# Edits to a minibinder against a bacterial nuclease-like domain protein

The target was a bacterial Phage-Barnase-EndoU-ColicinE5/D-RelE like nuclease 2 domain-containing protein.

Target sequence: MTKIPDFLPPILDLRGTWEEILDRLYAVFCRDFKKGAVYHNGMRIIYNGRVLLDGHDKEEGFWHVVSKEDRVSGERLIDYRRAERLPWARPTMESPERSEIKVFDYDHGVKDFGVRCYIWLAEYDYVLILQKKKKALFWVTAYYVDSERGRKDLTRRYEKRLQKTATAC

Starting binder sequence: MSEEQTLYPSEISPIRAEAILPPDDSPVRIFIETPDGKRFEATIPKEKAGKVEDVVGTDEDGNERTFTVHVDPEKNRVQVAER

Co-folded model of the target and the binder:
Amino acid sequence: MTKIPDFLPPILDLRGTWEEILDRLYAVFCRDFKKGAVYHNGMRIIYNGRVLLDGHDKEEGFWHVVSKEDRVSGERLIDYRRAERLPWARPTMESPERSEIKVFDYDHGVKDFGVRCYIWLAEYDYVLILQKKKKALFWVTAYYVDSERGRKDLTRRYEKRLQKTATAC
Amino acid sequence: MSEEQTLYPSEISPIRAEAILPPDDSPVRIFIETPDGKRFEATIPKEKAGKVEDVVGTDEDGNERTFTVHVDPEKNRVQVAER
Repeated sequence: MTKIPDFLPPILDLRGTWEEILDRLYAVFCRDFKKGAVYHNGMRIIYNGRVLLDGHDKEEGFWHVVSKEDRVSGERLIDYRRAERLPWARPTMESPERSEIKVFDYDHGVKDFGVRCYIWLAEYDYVLILQKKKKALFWVTAYYVDSERGRKDLTRRYEKRLQKTATAC
Repeated sequence: MSEEQTLYPSEISPIRAEAILPPDDSPVRIFIETPDGKRFEATIPKEKAGKVEDVVGTDEDGNERTFTVHVDPEKNRVQVAER
């Protein structure tokens, strides 16, 4: 039983049929990111707005933050632990000053993904991964940390984070 | 002659699972192995096949843990995540 911080809404109820679950998830995505502008430290959050033929009229950015591709079938499967936390994404991005949130840049190396911005709800195992663009932050993905090994790996990345000068942000 | 259906785990989770969908009205049986090697058994009513449900899994010692399950007979698959 994890207490939810006062700035976060309840997680979504993802019980039901595939269609019911997608409707609930997409309603949140539209409310928070499609119909509204979200800012993190003064930079606008953007996402992949392309709708592919097999995307069920939903943006690739939506799928990247609620689902994972099954390697055997190639189908998109809802990743329930991070998907149910979709209502947390906007409040987490908008509240970087809160003690529950660790914001850091990590250099994955030029041959992998380069520098990425992490927004980590550390005691709640929810992570947002962004890529800095010229005038915006591109929301790459979200994940839920479901193992002690994953928490240790993420803690190690935080310890090896890029250190900023004494300027703000 | 109804046949029992065995459902196999998806490839997106570290949790291994199998489900047995009986030919009659008996509950679906779900067998779960967590990454730490612990084994749990849970059931769902047969009418919940095809839907995402939360279930309590019980190990041989009576310890309980909670899982989200999707028993998908059409895809011959069970997807399990621990809560």

All structures and binding outcomes described here were computed, and none was measured.

## p.Glu47Ser

The p.Glu47Ser mutant was expected to bind about as well as the starting design, which remained the incumbent. Binder position 47 lay in a loop, and neither glutamate nor serine there kept a lasting contact with the target.

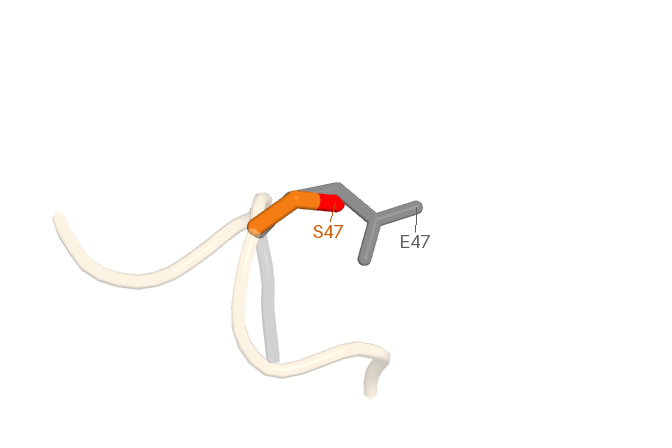
The p.Glu47Ser site, with the old side chain gray and the new one orange; target residues, blue in other close-ups, are too distant to appear. Here and below, any dashes link polar atoms that lie close in one sampled model; the text goes by what most predictions agree on, which may be fewer bonds.

## p.Ser10His, p.Ile12Glu and p.Val52Tyr

Combining p.Ser10His, p.Ile12Glu and p.Val52Tyr was expected to give a much weaker binder. In the incumbent's loops, Ser10 grazed target Asp70 and Leu77, and Ile12 rested against target Lys68, Asp70 and Leu77. Binder Val52 nestled among target Arg15, Ile21 and Tyr80, sharing a backbone hydrogen bond with Gly16. The mutant could not be placed reliably. Charge at position 12 or bulk at 52 may have disrupted this packing.

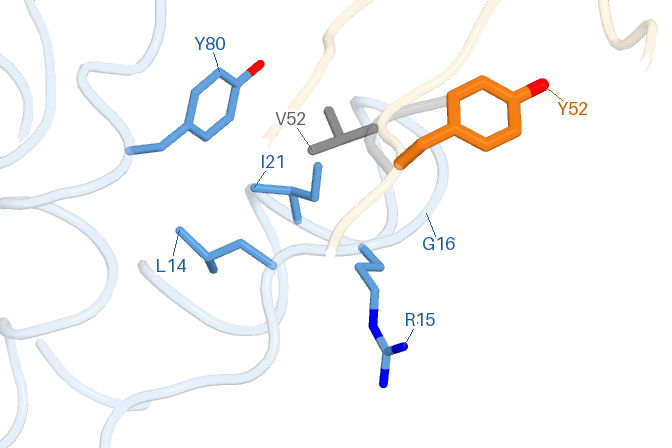
The p.Val52Tyr edit, overlaid on the incumbent's pose, with target Leu14, Arg15, Gly16, Ile21 and Tyr80.

## p.Ile12Val

With p.Ile12Val, predicted binding was essentially unchanged, and the edit was not kept. Although smaller, valine reached the same target residues as isoleucine: Lys68, Asp70 and Leu77. Either branched hydrophobic side chain apparently sufficed.

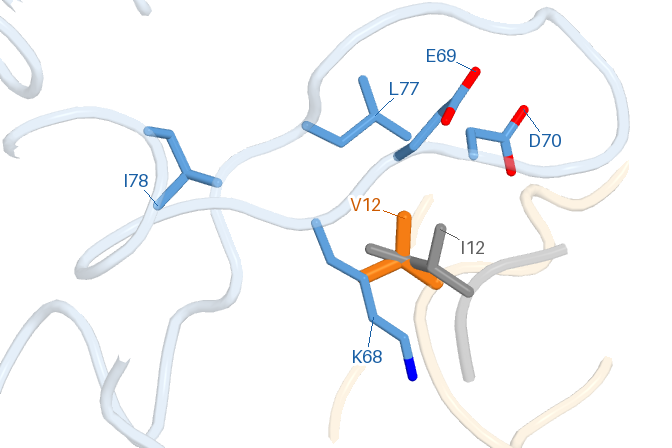
The p.Ile12Val edit beside target Lys68, Asp70 and Leu77.

## p.Asp54Pro, p.Arg77Lys, p.Gln79Ser and p.Glu82Asp

The mutant carrying p.Asp54Pro, p.Arg77Lys, p.Gln79Ser and p.Glu82Asp was expected to be a far weaker binder, and its pose was uncertain. Along the incumbent's last strand, Arg77 formed a salt bridge with target Glu75, Gln79 lay against target Leu77 and Tyr80 and hydrogen-bonded to the Ile78 backbone, and the Glu82 backbone bonded to target Arg81. Binder Asp54 only brushed target Arg15. Shorter side chains may have lost their reach, or proline may have distorted its strand.

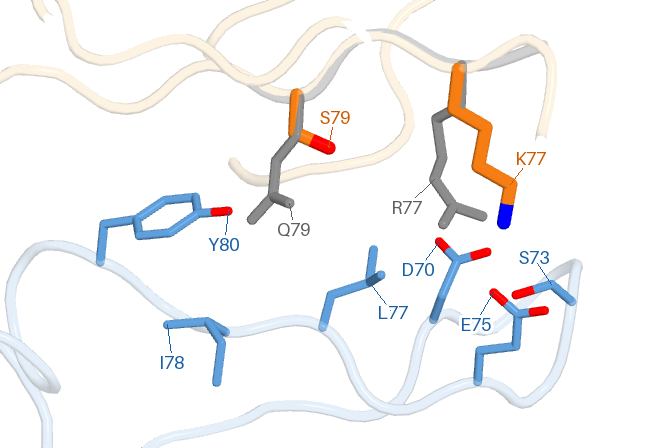
The p.Arg77Lys and p.Gln79Ser edits, overlaid on the incumbent's pose, with target Glu75, Leu77, Ile78 and Tyr80.

## p.Ile12Ser, p.Arg29Lys, p.Arg39Glu and p.Gln79His

Together, p.Ile12Ser, p.Arg29Lys, p.Arg39Glu and p.Gln79His were expected to make a weaker binder. Binder Ser12 made backbone hydrogen bonds to target Lys68 and Asp70 but lacked isoleucine's packing. Binder His79 still met target Leu77 and Tyr80, without the bond to Ile78, while positions 29 and 39 had no stable contacts before or after. The pose shifted, separating binder Arg77 from target Leu77 and breaking the backbone bond from binder Ala81 to target Arg81. Lost hydrophobic packing at position 12 was a plausible contributor.

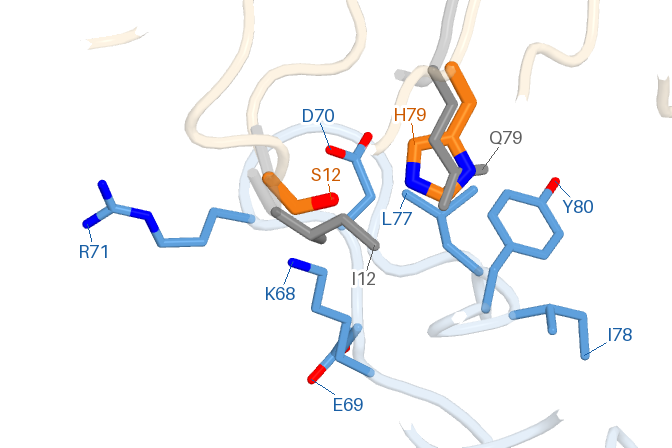
The p.Ile12Ser and p.Gln79His edits with target Lys68, Asp70, Leu77, Ile78 and Tyr80.

## p.Glu11Gln

The p.Glu11Gln mutant was expected to be a stronger binder and became the incumbent. Both versions of this loop residue leaned on target Val72 and made a backbone hydrogen bond to target Asp70, so the contacts did not explain the gain. Removing a negative charge near that aspartate may have eased repulsion.

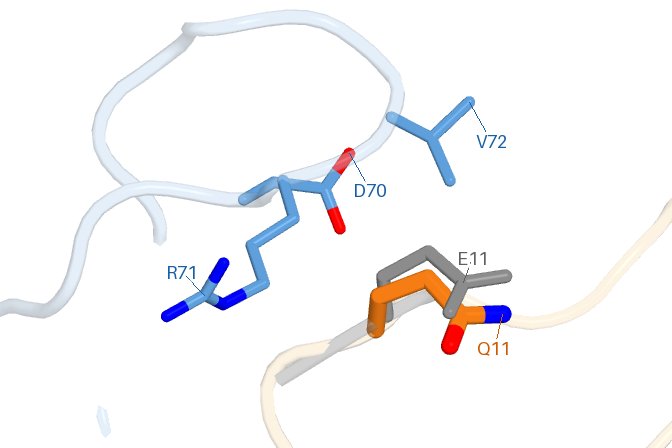
The p.Glu11Gln edit beside target Asp70, Arg71 and Val72.

## p.Ser10Asp, p.Thr68Val, p.Glu82Lys and p.Arg83Pro

Adding p.Ser10Asp, p.Thr68Val, p.Glu82Lys and p.Arg83Pro was expected to produce a much weaker binder, for which no dependable pose emerged. In the incumbent, Thr68 touched target Tyr80 and hydrogen-bonded to target Arg81, which also bonded to the binder's Glu82 backbone. Binder Arg83 formed a salt bridge with target Glu84. Valine lacks threonine's hydroxyl and proline lacks arginine's charge, so either could have mattered, as could the new acid near target Asp70.

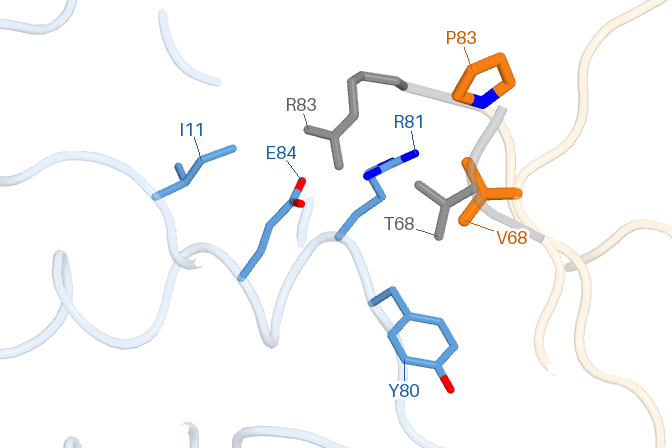
The p.Arg83Pro and p.Thr68Val edits with target Ile11, Tyr80, Arg81 and Glu84.

## p.Lys51Tyr, p.Val52Thr and p.Ala81Gln

The mutant combining p.Lys51Tyr, p.Val52Thr and p.Ala81Gln was expected to be a stronger binder, and all three edits were carried forward. Binder Tyr51 covered target Gly16 and Thr17, as lysine had. Binder Thr52 no longer packed against target Arg15, but kept the contacts with Gly16, Ile21 and Tyr80 and added a hydrogen bond to Tyr80. Whereas binder Ala81 had only skimmed target Arg81, Gln81 lay against target Asp79 and Tyr80, hydrogen-bonding to the former and to the latter's backbone. The new polar contacts probably helped, though no edit could be credited individually.

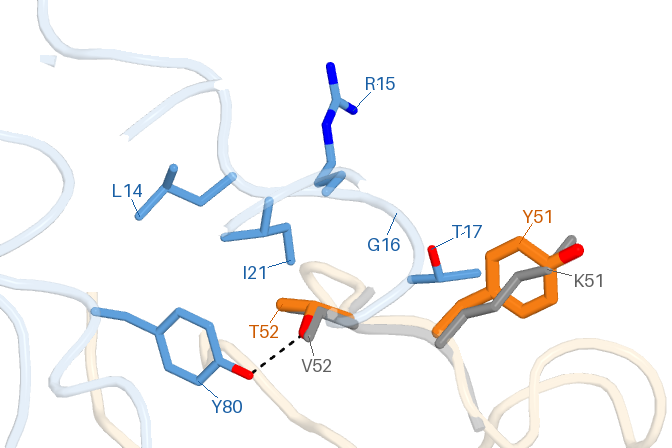
The p.Val52Thr and p.Lys51Tyr edits with target Arg15, Gly16, Thr17, Ile21 and Tyr80.

## p.Arg83Val

On its own, p.Arg83Val was expected to yield a far weaker binder. The binder's terminal arginine had rested against target Arg81, despite their like charges, and paired with target Glu84. The mutant had no trustworthy pose, suggesting that a short, neutral side chain could not replace arginine's reach and charge.

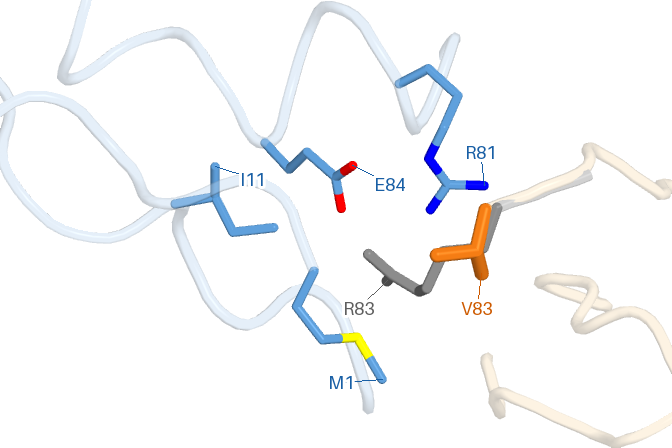
The p.Arg83Val edit with target Met1, Ile11, Arg81 and Glu84.

## p.Gln79His

With p.Gln79His alone, the design was expected to be a stronger binder, and it became the incumbent. Histidine preserved glutamine's packing against target Leu77 and Tyr80 and its hydrogen bond to the Ile78 backbone, and also reached target Trp18. Its ring probably suited these aromatic neighbors. The same edit had earlier appeared in a mutant predicted to be weaker, where the accompanying edits or the different background may have masked its value.

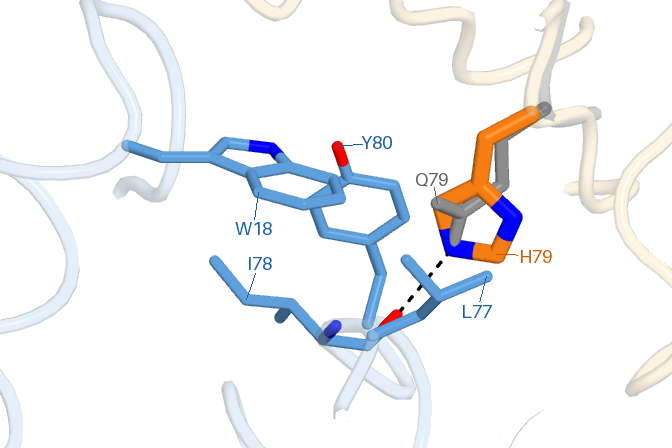
The p.Gln79His edit among target Trp18, Leu77, Ile78 and Tyr80.

## p.Tyr8His, p.Gln11Arg, p.His79Gln and p.Gln81Glu

Introducing p.Tyr8His, p.Gln11Arg, p.His79Gln and p.Gln81Glu was expected to give a much weaker binder, which could not be positioned with confidence. Binder Tyr8 had made no lasting contact, but the edits removed the histidine that reached target Trp18 and put an acid where binder Gln81 had bonded to target Asp79. Binder Arg11 might also have been repelled by target Arg71. These possible causes could not be separated.

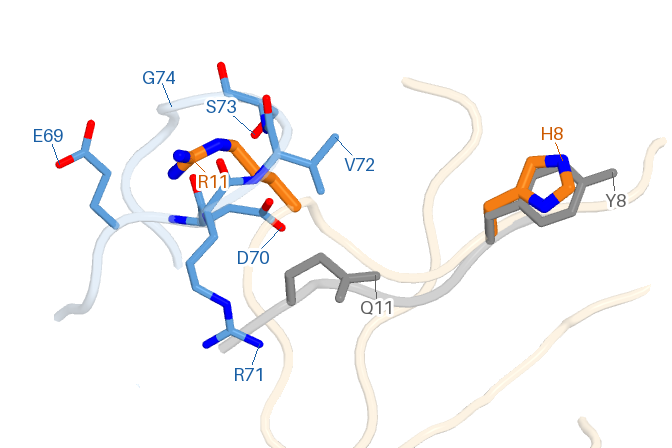
The p.Gln11Arg and p.Tyr8His edits, overlaid on the incumbent's pose, with target Glu69 through Gly74.

## p.Asp54Trp

The p.Asp54Trp mutant was expected to be a comparable binder and was not retained. Aspartate at this strand position had no stable target contact, whereas tryptophan lay against target Asp13 and Arg15. Meanwhile, target Arg81 lost its hydrogen bond from binder Thr68 and its close, like-charged packing with binder Arg83. The gains and losses may have cancelled.

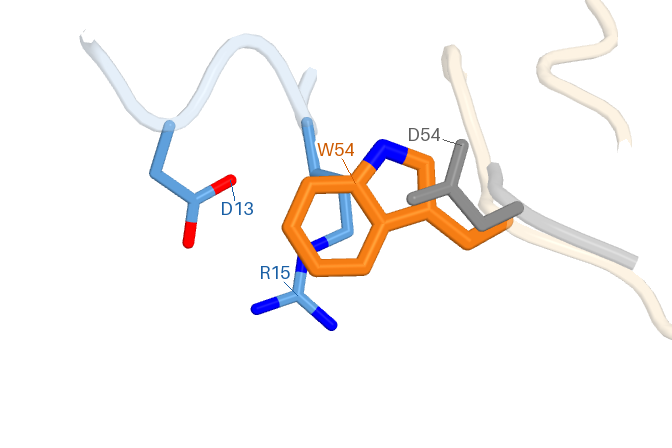
The p.Asp54Trp edit beside target Asp13 and Arg15.

## p.Ile12Glu, p.Asp54Tyr and p.His79Arg

With p.Ile12Glu, p.Asp54Tyr and p.His79Arg, the design was expected to be a far weaker binder. Binder Glu12 still touched target Lys68 but lost Asp70 and Leu77. Binder Gln11 also let go of target Asp70, and binder Thr52 lost a hydrogen bond to target Trp18. Binder Arg79 gave up the Trp18 contact while gaining a hydrogen bond to target Tyr80, and binder Tyr54 met target Arg15 and bonded to the Leu14 backbone. The new contacts apparently could not offset the losses.

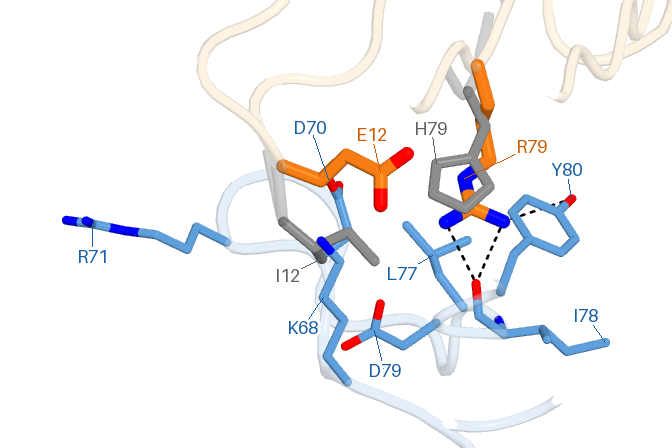
The p.Ile12Glu and p.His79Arg edits with target Lys68, Asp70, Leu77, Ile78 and Tyr80.

## p.Ile12Val, p.Pro14Asp, p.Glu47Ser and p.Asp61Asn

The mutant bearing p.Ile12Val, p.Pro14Asp, p.Glu47Ser and p.Asp61Asn was expected to be a stronger binder and replaced the incumbent. Binder Val12 kept isoleucine's packing partners and added a backbone hydrogen bond to target Lys68, while binder Gln11 gained a backbone-to-backbone bond with target Arg71. Binder Pro14 had grazed target Asp146, but the new Asp14, Ser47 and Asn61 made no persistent contacts. The loop may have settled more closely against the target. Since p.Ile12Val and p.Glu47Ser had each been neutral in the starting design, the source of the gain remained unclear.

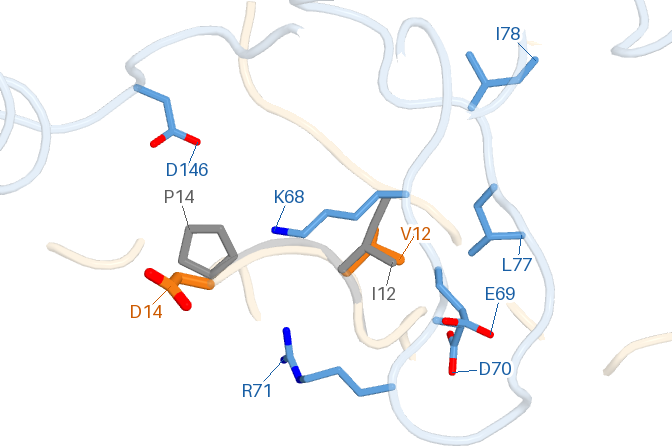
The p.Ile12Val and p.Pro14Asp edits with target Lys68, Asp70, Arg71, Leu77 and Asp146.

## p.Asn63Lys

After p.Asn63Lys, expected binding was about the same, and the incumbent stood. Neither residue at this strand position steadily engaged the target. The backbone bond between binder Gln11 and target Arg71 disappeared, suggesting that it was not decisive by itself.

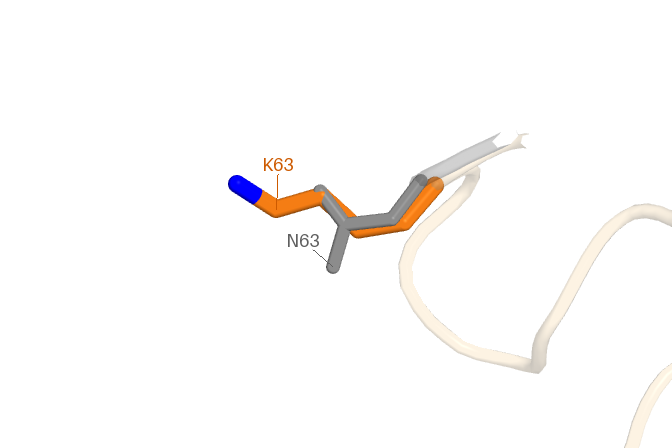
The p.Asn63Lys site, with no target residue near enough to be drawn.

## p.Ser10Lys, p.Val12Asp and p.Arg83Tyr

Jointly, p.Ser10Lys, p.Val12Asp and p.Arg83Tyr were expected to make a much weaker binder, and they were not kept. In a shifted pose, binder Asp12 left target Lys68, Asp70 and Leu77 for Asp146 and Ser147. Binder Lys10 had no stable partner, and binder Gln11 lost its backbone bonds and its packing against target Val72. Binder Tyr83 only brushed target Arg81, with no salt bridge to Glu84. New contacts from binder Leu7 to target His108, and from binder Tyr8 to target Ile129 and Thr141, seemingly did not compensate.

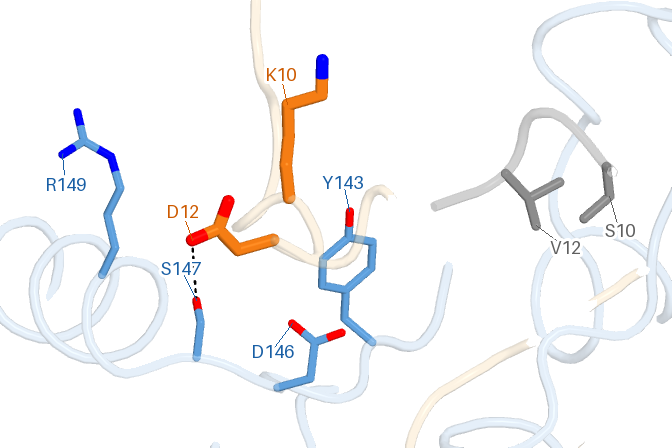
The p.Val12Asp and p.Ser10Lys edits, with the incumbent overlaid on the mutant's pose, near target Tyr143, Asp146, Ser147 and Arg149.

## The final design and the target's preferences

The best design carried p.Glu11Gln, p.Ile12Val, p.Pro14Asp, p.Glu47Ser, p.Lys51Tyr, p.Val52Thr, p.Asp61Asn, p.Gln79His and p.Ala81Gln. It was expected to be a far stronger binder than the starting design, and its interface was predicted with confidence.

Final binder sequence: MSEEQTLYPSQVSDIRAEAILPPDDSPVRIFIETPDGKRFEATIPKSKAGYTEDVVGTDENGNERTFTVHVDPEKNRVHVQER

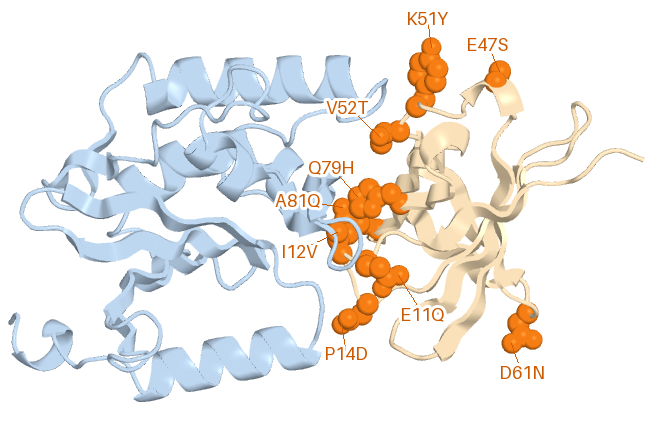
The final complex, with the target pale blue, the binder pale orange and side chains that differ from the start as orange spheres.

The predictions favored a binder strand running along target Glu75 to Glu84. Its preferred residues were histidine at 79, against target Trp18, Leu77 and Tyr80, and arginine at 83, paired with target Glu84. Neutral hydrogen-bonding side chains at binder positions 52 (threonine) and 81 (glutamine) were favored as a group with Tyr51. In the binder loop facing target Lys68 to Val72, the predictions preferred neutral glutamine at 11 and valine or isoleucine at 12. Binder Lys75 and Arg77 paired with target Glu75, binder Thr68 bonded to target Arg81, and binder His70 touched target Trp18, although none was tested alone.

The predictions disfavored replacing binder Arg83, most clearly with valine. On the less direct evidence of combined edits, they also argued against acidic or small polar residues at 12, a bulky ring at 52, serine or arginine at 79, and an acid at 81.